# Reading mutations in a minibinder against MobB

A histidine, whose ring can both form hydrogen bonds and lie against other side chains, sits in a loop of molybdopterin-guanine dinucleotide biosynthesis protein B (MobB) from Archaeoglobi. It belongs to the site where a 64-residue minibinder is modelled against this target.

Target sequence: MIILSIVGSSGSGKTTLIEKLVPELAKMGYRVAVVKHAHKGFEVDVKGKDSQRIFDAGADVAVVSEEKVAIFRRISLQDILKLFQDYDIVLLEGFSKLHFPKIALDNREYENVVFRYNGNFEDVLSFITSLLKSDSRGKT

Starting binder: MRKIIDVEPEYIKHNGLLVIAHIKFDDGTTQNYPLLYKSKEEVDKKFPTKQDLIDHLQKLENER

Co-folded model of the target and the binder:
């Protein structure tokens, strides 16, 4: 499993890059998870209104549809990463103050930057896939 | 929480030296952790032994 933080200022294109990466990595056969840092909290919109009220009352809540499930729990980032440990890659949107390796979309200083995105999607995709393929198969 | 029991480094030239740390944890899980340095000389100074690399990565694991 590889964990990479996509970091940059608001409007730097973090979400757009992730939306482009996910389908390409999935086409290559990788299992991809995304964890977004919501600095100001978040709300599930009108359909989730009763679920939010029940969660605020202290329950864990699951909202189930034919296509997907949403779960409200009071758990840590560590717990979520453990849930995804069978995935090939977890992309973190944000979490810039944590020590995870980073793909930076701006010129700011971050700990453990391993790639600075220059707007060339193929370059960052190639970099990520090289990390995913790093095993004994690539003998030199 | 998780303790690193072994690390296998892999070195790739990529605007400097990319060190992909292939980590094994005591709970049986694994993680590949990329680190970017200027050169092999910098890596050898920072991590003279495998244990120095393990200690660095364990510190990062504990700081999350």
């Amino acid at each position: 499993m590889i964990i990479l933080s996509i970091v940059g200022s608001s409007g730097s294109g973090k979400t757009t890059l992730i939306e482009k990466l996910v389908p390409e990595l999935a086409k290559m056969g990788y299992r991809v998870a995304v964890v977004k840092h919501a600095h100001k909290g978040f709300e599930v919109d009108v359909k989730g209104k009763d679920s939010q009220r029940i969660f605020d009352a202290g329950a864990d809540v699951a909202v189930v549809s034919e296509e997907k499930v949403a779960i409200f729990r009071r758990i840590s980032l560590q717990d979520i990463l453990k849930l995804f440990q069978d995935y090939d890659i977890v992309l973190l949107e944000g979490f810039s103050k944590l020590h995870f390796p980073k793909i930076a979309l701006d010129n700011r200083e971050y700990e453990n930057v391993v790639f600075r995105y220059n707007g060339n999607f193929e370059d960052v995709l190639s970099f990520i896939t090289s990390l995913l393929k790093s095993d004994s198969r690539g003998k030199t | 929480m998780r303790k690193i029991i072994d690390v296998e480094p892999e070195y790739i030239k990529h605007n400097g030296l990319l060190v992909i740390a292939h980590i094994k944890f005591d709970d049986g899980t694994t993680q590949n952790y990329p680190l970017l340095y200027k050169s092999k000389e910098e890596v050898d100074k920072k991590f003279p032994t495998k244990q120095d690399l393990i200690d660095h990565l364990q510190k990062l694991e504990n700081e999350r």

Every structure and every shift in binding described here comes from computation, and none has been checked by experiment. Each trial mutates the working design, the best binder so far, and its mutations carry forward only if predicted binding improves.

## L18A and L35K

Binder L18, in strand 2, rests on target F127, while binder L35, in strand 3, grazes target N112 and V114. What happens to predicted binding with L18A and L35K?

It likely goes down, and the variant cannot be placed reliably on the target. Alanine may leave F127 uncovered, or the lysine's charge may be unwelcome; the trial cannot separate the two.

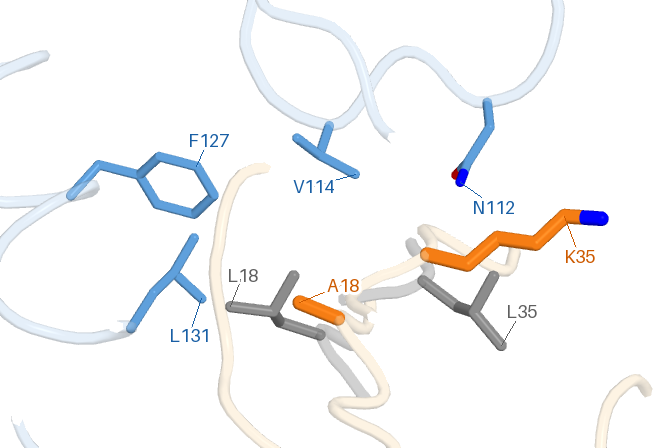
L18A and L35K near target N112, V114, F127 and L131, with old side chains gray, new ones orange and target residues blue. Here and below, any dashes link polar atoms that lie close in one sampled model; the text counts only contacts that most of the models share.

## T29S

Binder T29, in strand 3, only brushes target Q85. True or false: T29S strengthens predicted binding?

False; it is essentially unchanged. Serine makes no lasting contact, and the missing methyl group probably contributes little.

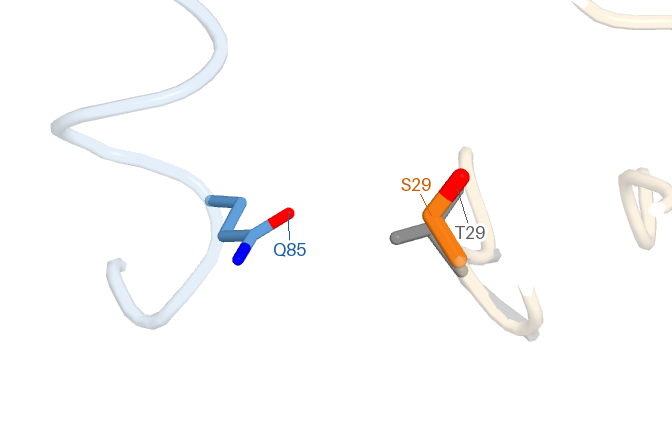
T29S beside target Q85.

## Y33W

Binder Y33, in strand 3, hydrogen-bonds to the backbone of target H99 and leans on target P101. Does Y33W strengthen modelled binding?

No, binding is predicted to weaken, and no dependable binding mode emerges. Tryptophan lacks the tyrosine hydroxyl, and its wider ring may fit this loop poorly.

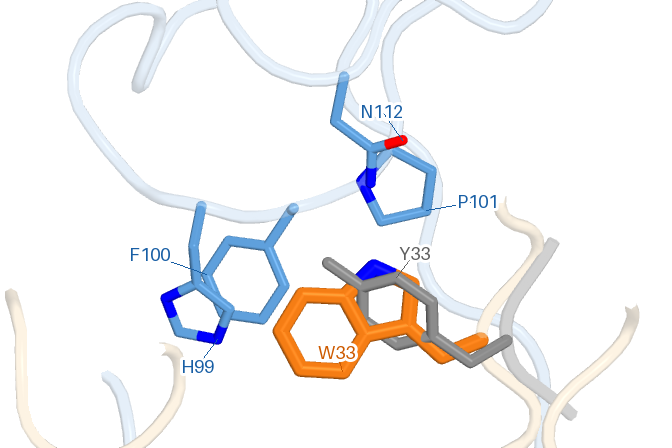
Y33W with target H99, F100, P101 and N112.

## H22Q and L60R

Binder H22, in strand 2, touches target S134, and binder L60, in helix 2, lies against target H99. With H22Q and L60R, is predicted binding stronger or weaker?

Weaker, with the binder's placement left uncertain. A long, charged arginine may suit the histidine poorly, but losing the ring at binder position 22 could matter as well.

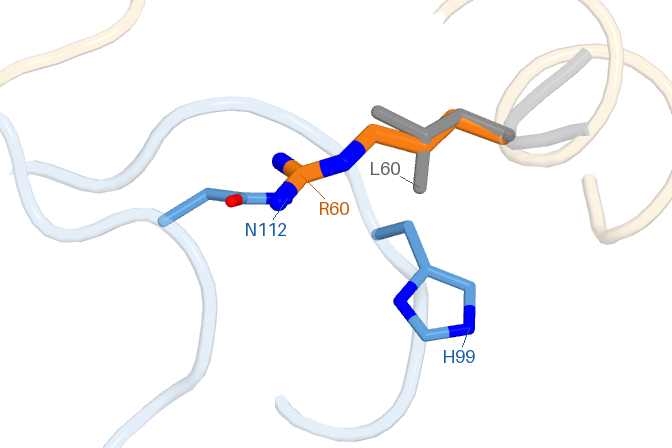
L60R, overlaid on the working design's pose, near target H99 and N112.

## E10R

Binder E10, in strand 1, just reaches target S134. What happens to computed binding when E10R reverses its charge?

It likely stays put. The arginine lies near the positive target R137, but two flexible side chains can perhaps ease that repulsion.

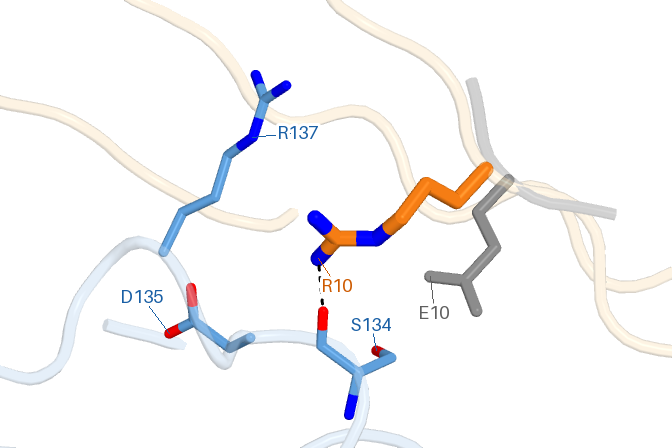
E10R with target S134, D135 and R137.

## P34R

Binder P34, in strand 3, nestles against target P101 and L131. True or false: P34R strengthens predicted binding?

False; binding is expected to be far weaker, and no credible complex forms in the model. A compact, nonpolar ring suits this hydrophobic spot, which probably has neither room nor a charge partner for arginine.

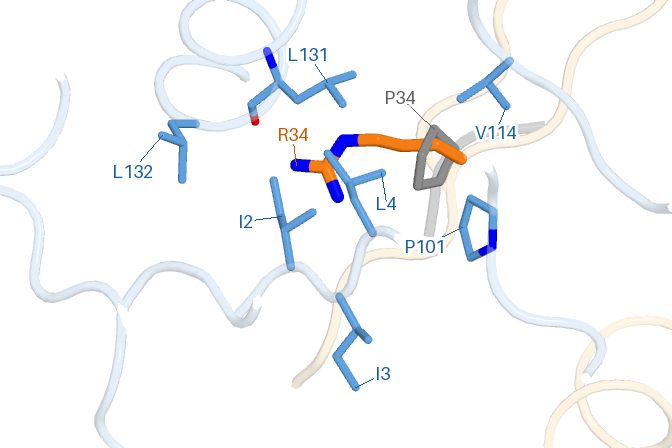
P34R, overlaid on the working design's pose, among target I2, P101, V114 and L131.

## E63Q and R64Q

Binder E63, ending helix 2, skims target H99, and the binder's terminal R64 skims target Q78. Do E63Q and R64Q strengthen modelled binding?

Yes, it strengthens, and both mutations enter the working design. Binder Q63 still makes only slight contact, but Q64 hydrogen-bonds to target H99 and lies against H99 and F100. A neutral amide may settle more easily beside these rings, though neither mutation is tested alone.

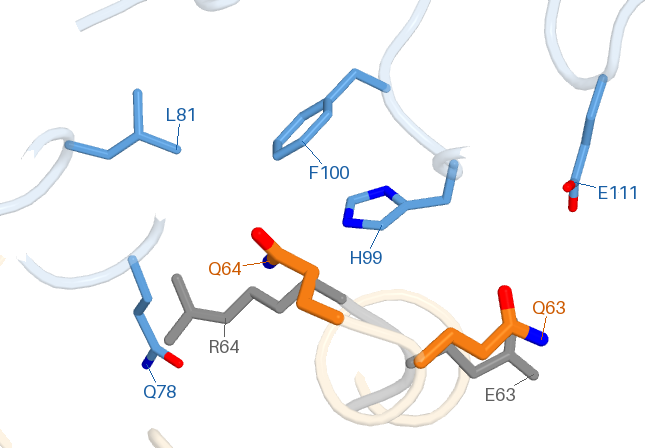
E63Q and R64Q with target Q78, H99 and F100.

## N32L and Y33N

Binder N32, in strand 3, pairs backbone to backbone with target M1, touches I2 and hydrogen-bonds to D135. In the working design, binder Y33 hydrogen-bonds to target H99 and N112 and rests on H99 and P101. With N32L and Y33N, is predicted binding stronger or weaker?

Stronger, so both carry forward. Binder L32 keeps the backbone pairing and touches target I2, L131, S134 and D135, while binder N33 retains only target P101. At the binder's tail, Q63 replaces Q64 in bonding to target H99. Added nonpolar contact plausibly outweighs the lost hydrogen bonds, but a joint gain need not mean that each mutation helps.

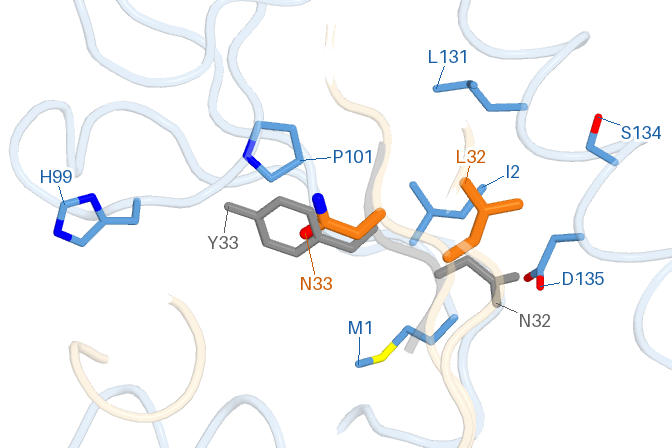
N32L and Y33N with target M1, I2, H99, P101, L131 and D135.

## H14S

Binder H14, in a loop, lies against target F115 and F127. What happens to predicted binding in the H14S variant?

It likely holds level. Serine has no persistent contact with the target, which suggests that the histidine adds little despite touching aromatic rings.

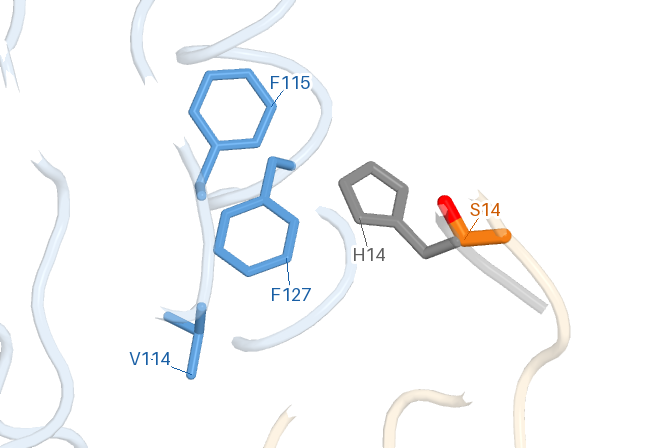
H14S near target V114, F115 and F127.

## I20L

Binder I20, in strand 2, sits against L131 on a target helix. True or false: I20L strengthens predicted binding?

True, and L20 joins the working design. It touches the same target leucine. Elsewhere, binder T30 gains a backbone hydrogen bond with target M1, and binder Q64 loses one with target Q78. Moving the side chain's branch point may let the binder's sheet seat better.

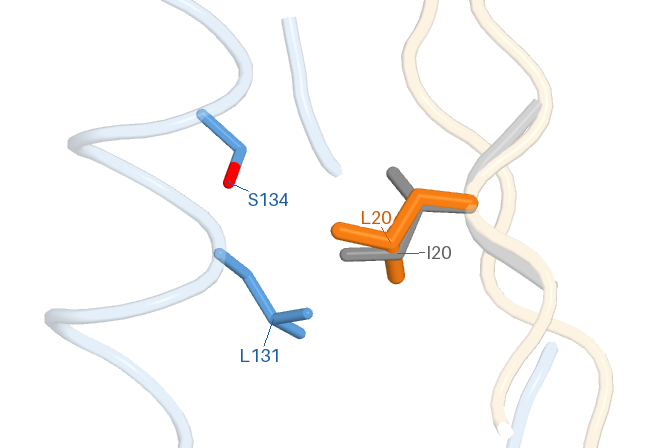
I20L with target L131 and S134.

## M1N

The binder's own M1 makes glancing contact with target Q78. Does M1N strengthen computed binding?

No, it stays about the same. Asparagine finds no stable partner, so this terminus seems peripheral.

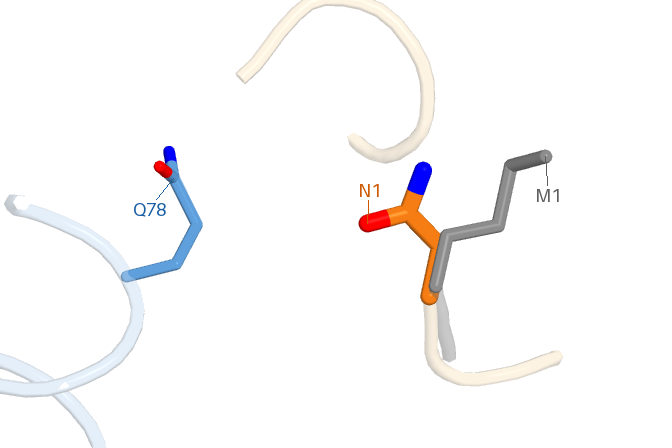
Binder M1N near target Q78.

## L32D

Binder L32 pairs with the backbone of target M1 and touches target I2, L131, S134 and D135. Is predicted binding stronger or weaker with L32D?

Weaker. Aspartate keeps the pairing and the contact with target I2, but gives up the packing on the helix and brings negative charge near target D135. Binder T30 also loses its bond to target M1. Lost packing and repulsion probably both contribute.

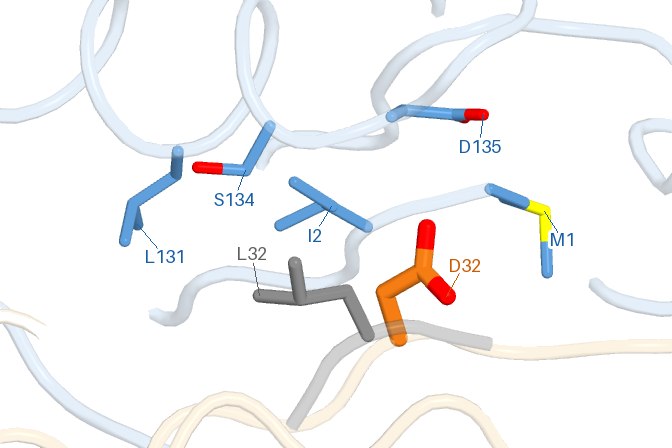
L32D with target M1, I2, L131, S134 and D135.

## L18E and L32Y

Binder L18 now covers target V114 and F127, while binder L32 spans target I2 and L131. What happens to predicted binding with L18E and L32Y?

It likely drops a long way, leaving no trustworthy structure to inspect. Glutamate would put charge on a hydrophobic patch, and tyrosine may be too bulky for its slot; either or both could be responsible.

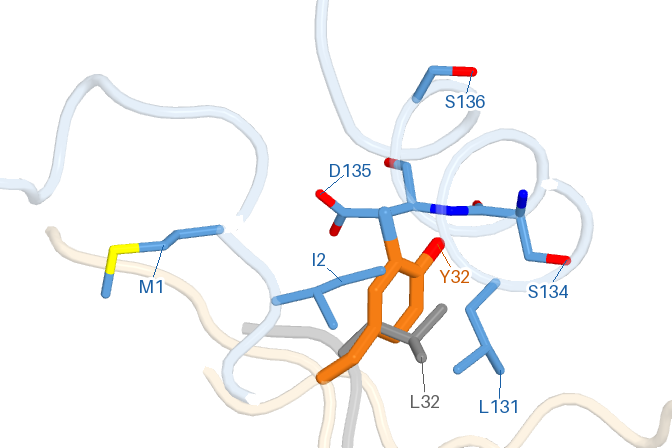
L32Y with target M1, I2, L131, S134 and D135.

## L35I

Binder L35 lightly touches target N112 and V114. True or false: L35I strengthens modelled binding?

False; the prediction is essentially unchanged. Isoleucine grazes the same residues, probably too loosely for its shape to matter.

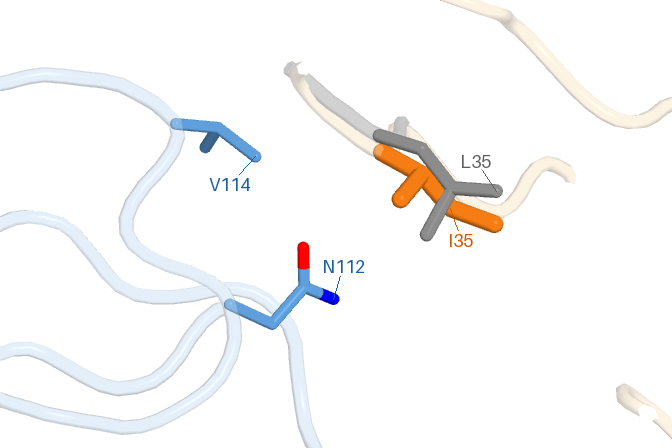
L35I beside target N112 and V114.

## L32N

Binder L32 bridges target I2 and the target helix bearing L131, S134 and D135. Does L32N, which restores the starting residue, strengthen predicted binding?

No, it gets weaker. Asparagine hydrogen-bonds to target D135 but leaves L131 and S134. The binder also loses T30's backbone bond, H22's contact with target S134 and E10's salt bridge to target R137. This single mutation isolates leucine's advantage, suggesting that nonpolar packing is worth more here than a side-chain hydrogen bond.

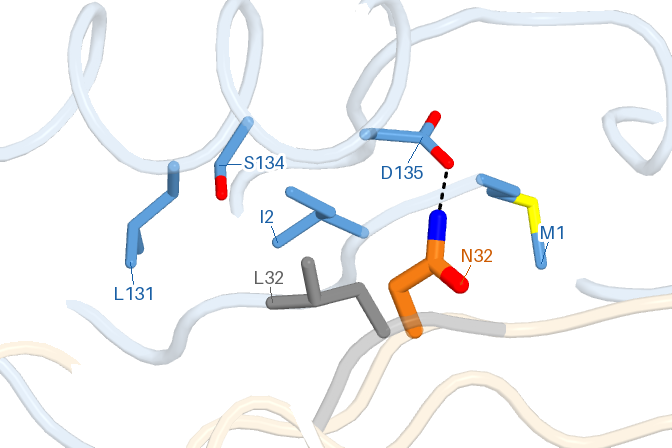
L32N with target M1, I2, L131, S134 and D135.

## Q64W

Binder Q64 rests on target F100. Is computed binding stronger or weaker with Q64W?

Neither; it is about equal. Tryptophan spreads over target L77, Q78, L81, H99 and F100, while binder Q63 loses its hold on target H99. The gain and loss may cancel.

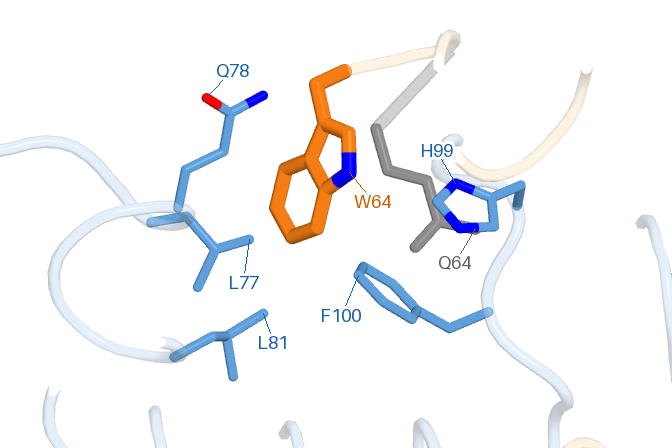
Q64W with target L77, Q78, L81, H99 and F100.

## H14L and Q63L

Binder H14 now only brushes target F115 and F127, while binder Q63 touches and hydrogen-bonds to target H99. What happens to predicted binding with H14L and Q63L?

It likely stays put. Binder L14 makes no lasting contact, and L63 lies against target H99 without the hydrogen bond, which therefore seems dispensable.

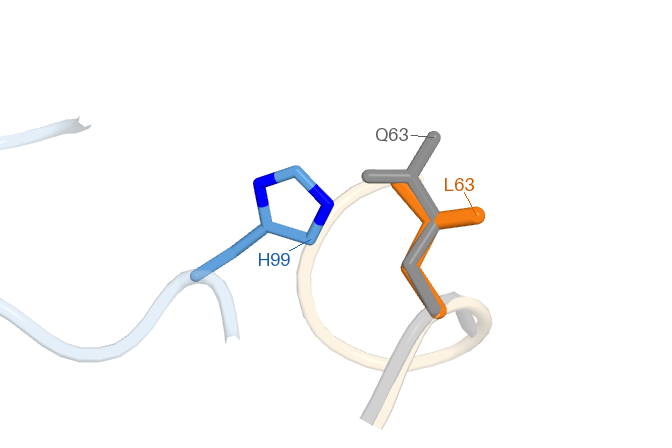
Q63L beside target H99.

## H14L and L60N

Binder H14 skims the same target phenylalanines, and binder L60 leans on target H99. True or false: H14L with L60N strengthens predicted binding?

False; it remains much the same. Binder L14 again finds no steady partner, and N60 still meets target H99, so this contact apparently need not be hydrophobic.

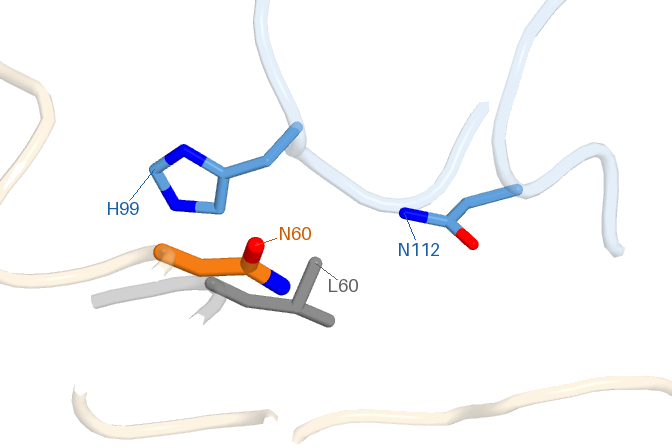
L60N near target H99 and N112.

## N33Y

Binder N33 touches only target P101. Does N33Y, a return to the starting residue, strengthen modelled binding?

Yes, it strengthens, and Y33 enters the working design. Tyrosine keeps the contact with target P101 and regains the hydrogen bond to the H99 backbone, probably because it has the reach that asparagine lacks. The earlier joint gain thus seems to come from N32L, in spite of Y33N.

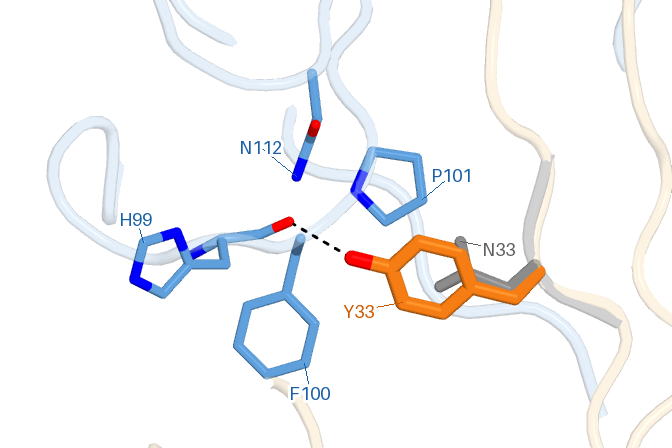
N33Y with target H99, F100, P101 and N112.

## I20L, N32L, E63Q and R64Q together

The best design overall carries these four mutations and is predicted to bind far better than the start, with a confidently modelled interface.

Its sequence: MRKIIDVEPEYIKHNGLLVLAHIKFDDGTTQLYPLLYKSKEEVDKKFPTKQDLIDHLQKLENQQ

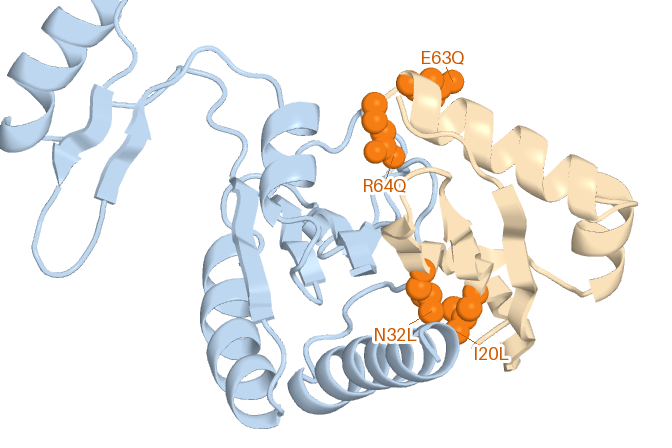
The whole complex, with the target pale blue, the binder pale orange and the side chains of I20L, N32L, E63Q and R64Q as orange spheres.

## What this target wants

The predictions favor an interface built on binder strands 2 and 3, with the backbones of T30 and L32 paired to target M1. Binder position 32 does best with leucine, which reaches target I2 and L131, and position 20 prefers leucine to isoleucine. Position 33 favors tyrosine over asparagine or tryptophan, apparently because it both covers target P101 and bonds to the H99 backbone.

Compact P34 and nonpolar L18 appear worth keeping against the target's hydrophobic surface, although L18 is only mutated alongside other positions. At the binder's tail, the glutamine pair is favored over the original charged pair. Binder positions 1, 10, 14 and 29 tolerate the substitutions tried, as do 35 with isoleucine and 60 with asparagine.

The predictions argue against arginine at binder position 34 and against aspartate or asparagine at 32. Less directly, they warn against alanine or glutamate at 18, tyrosine at 32, lysine at 35, and H22Q combined with L60R. Overall, they favor well-fitting nonpolar side chains at the center of the site, with charge kept to its rim.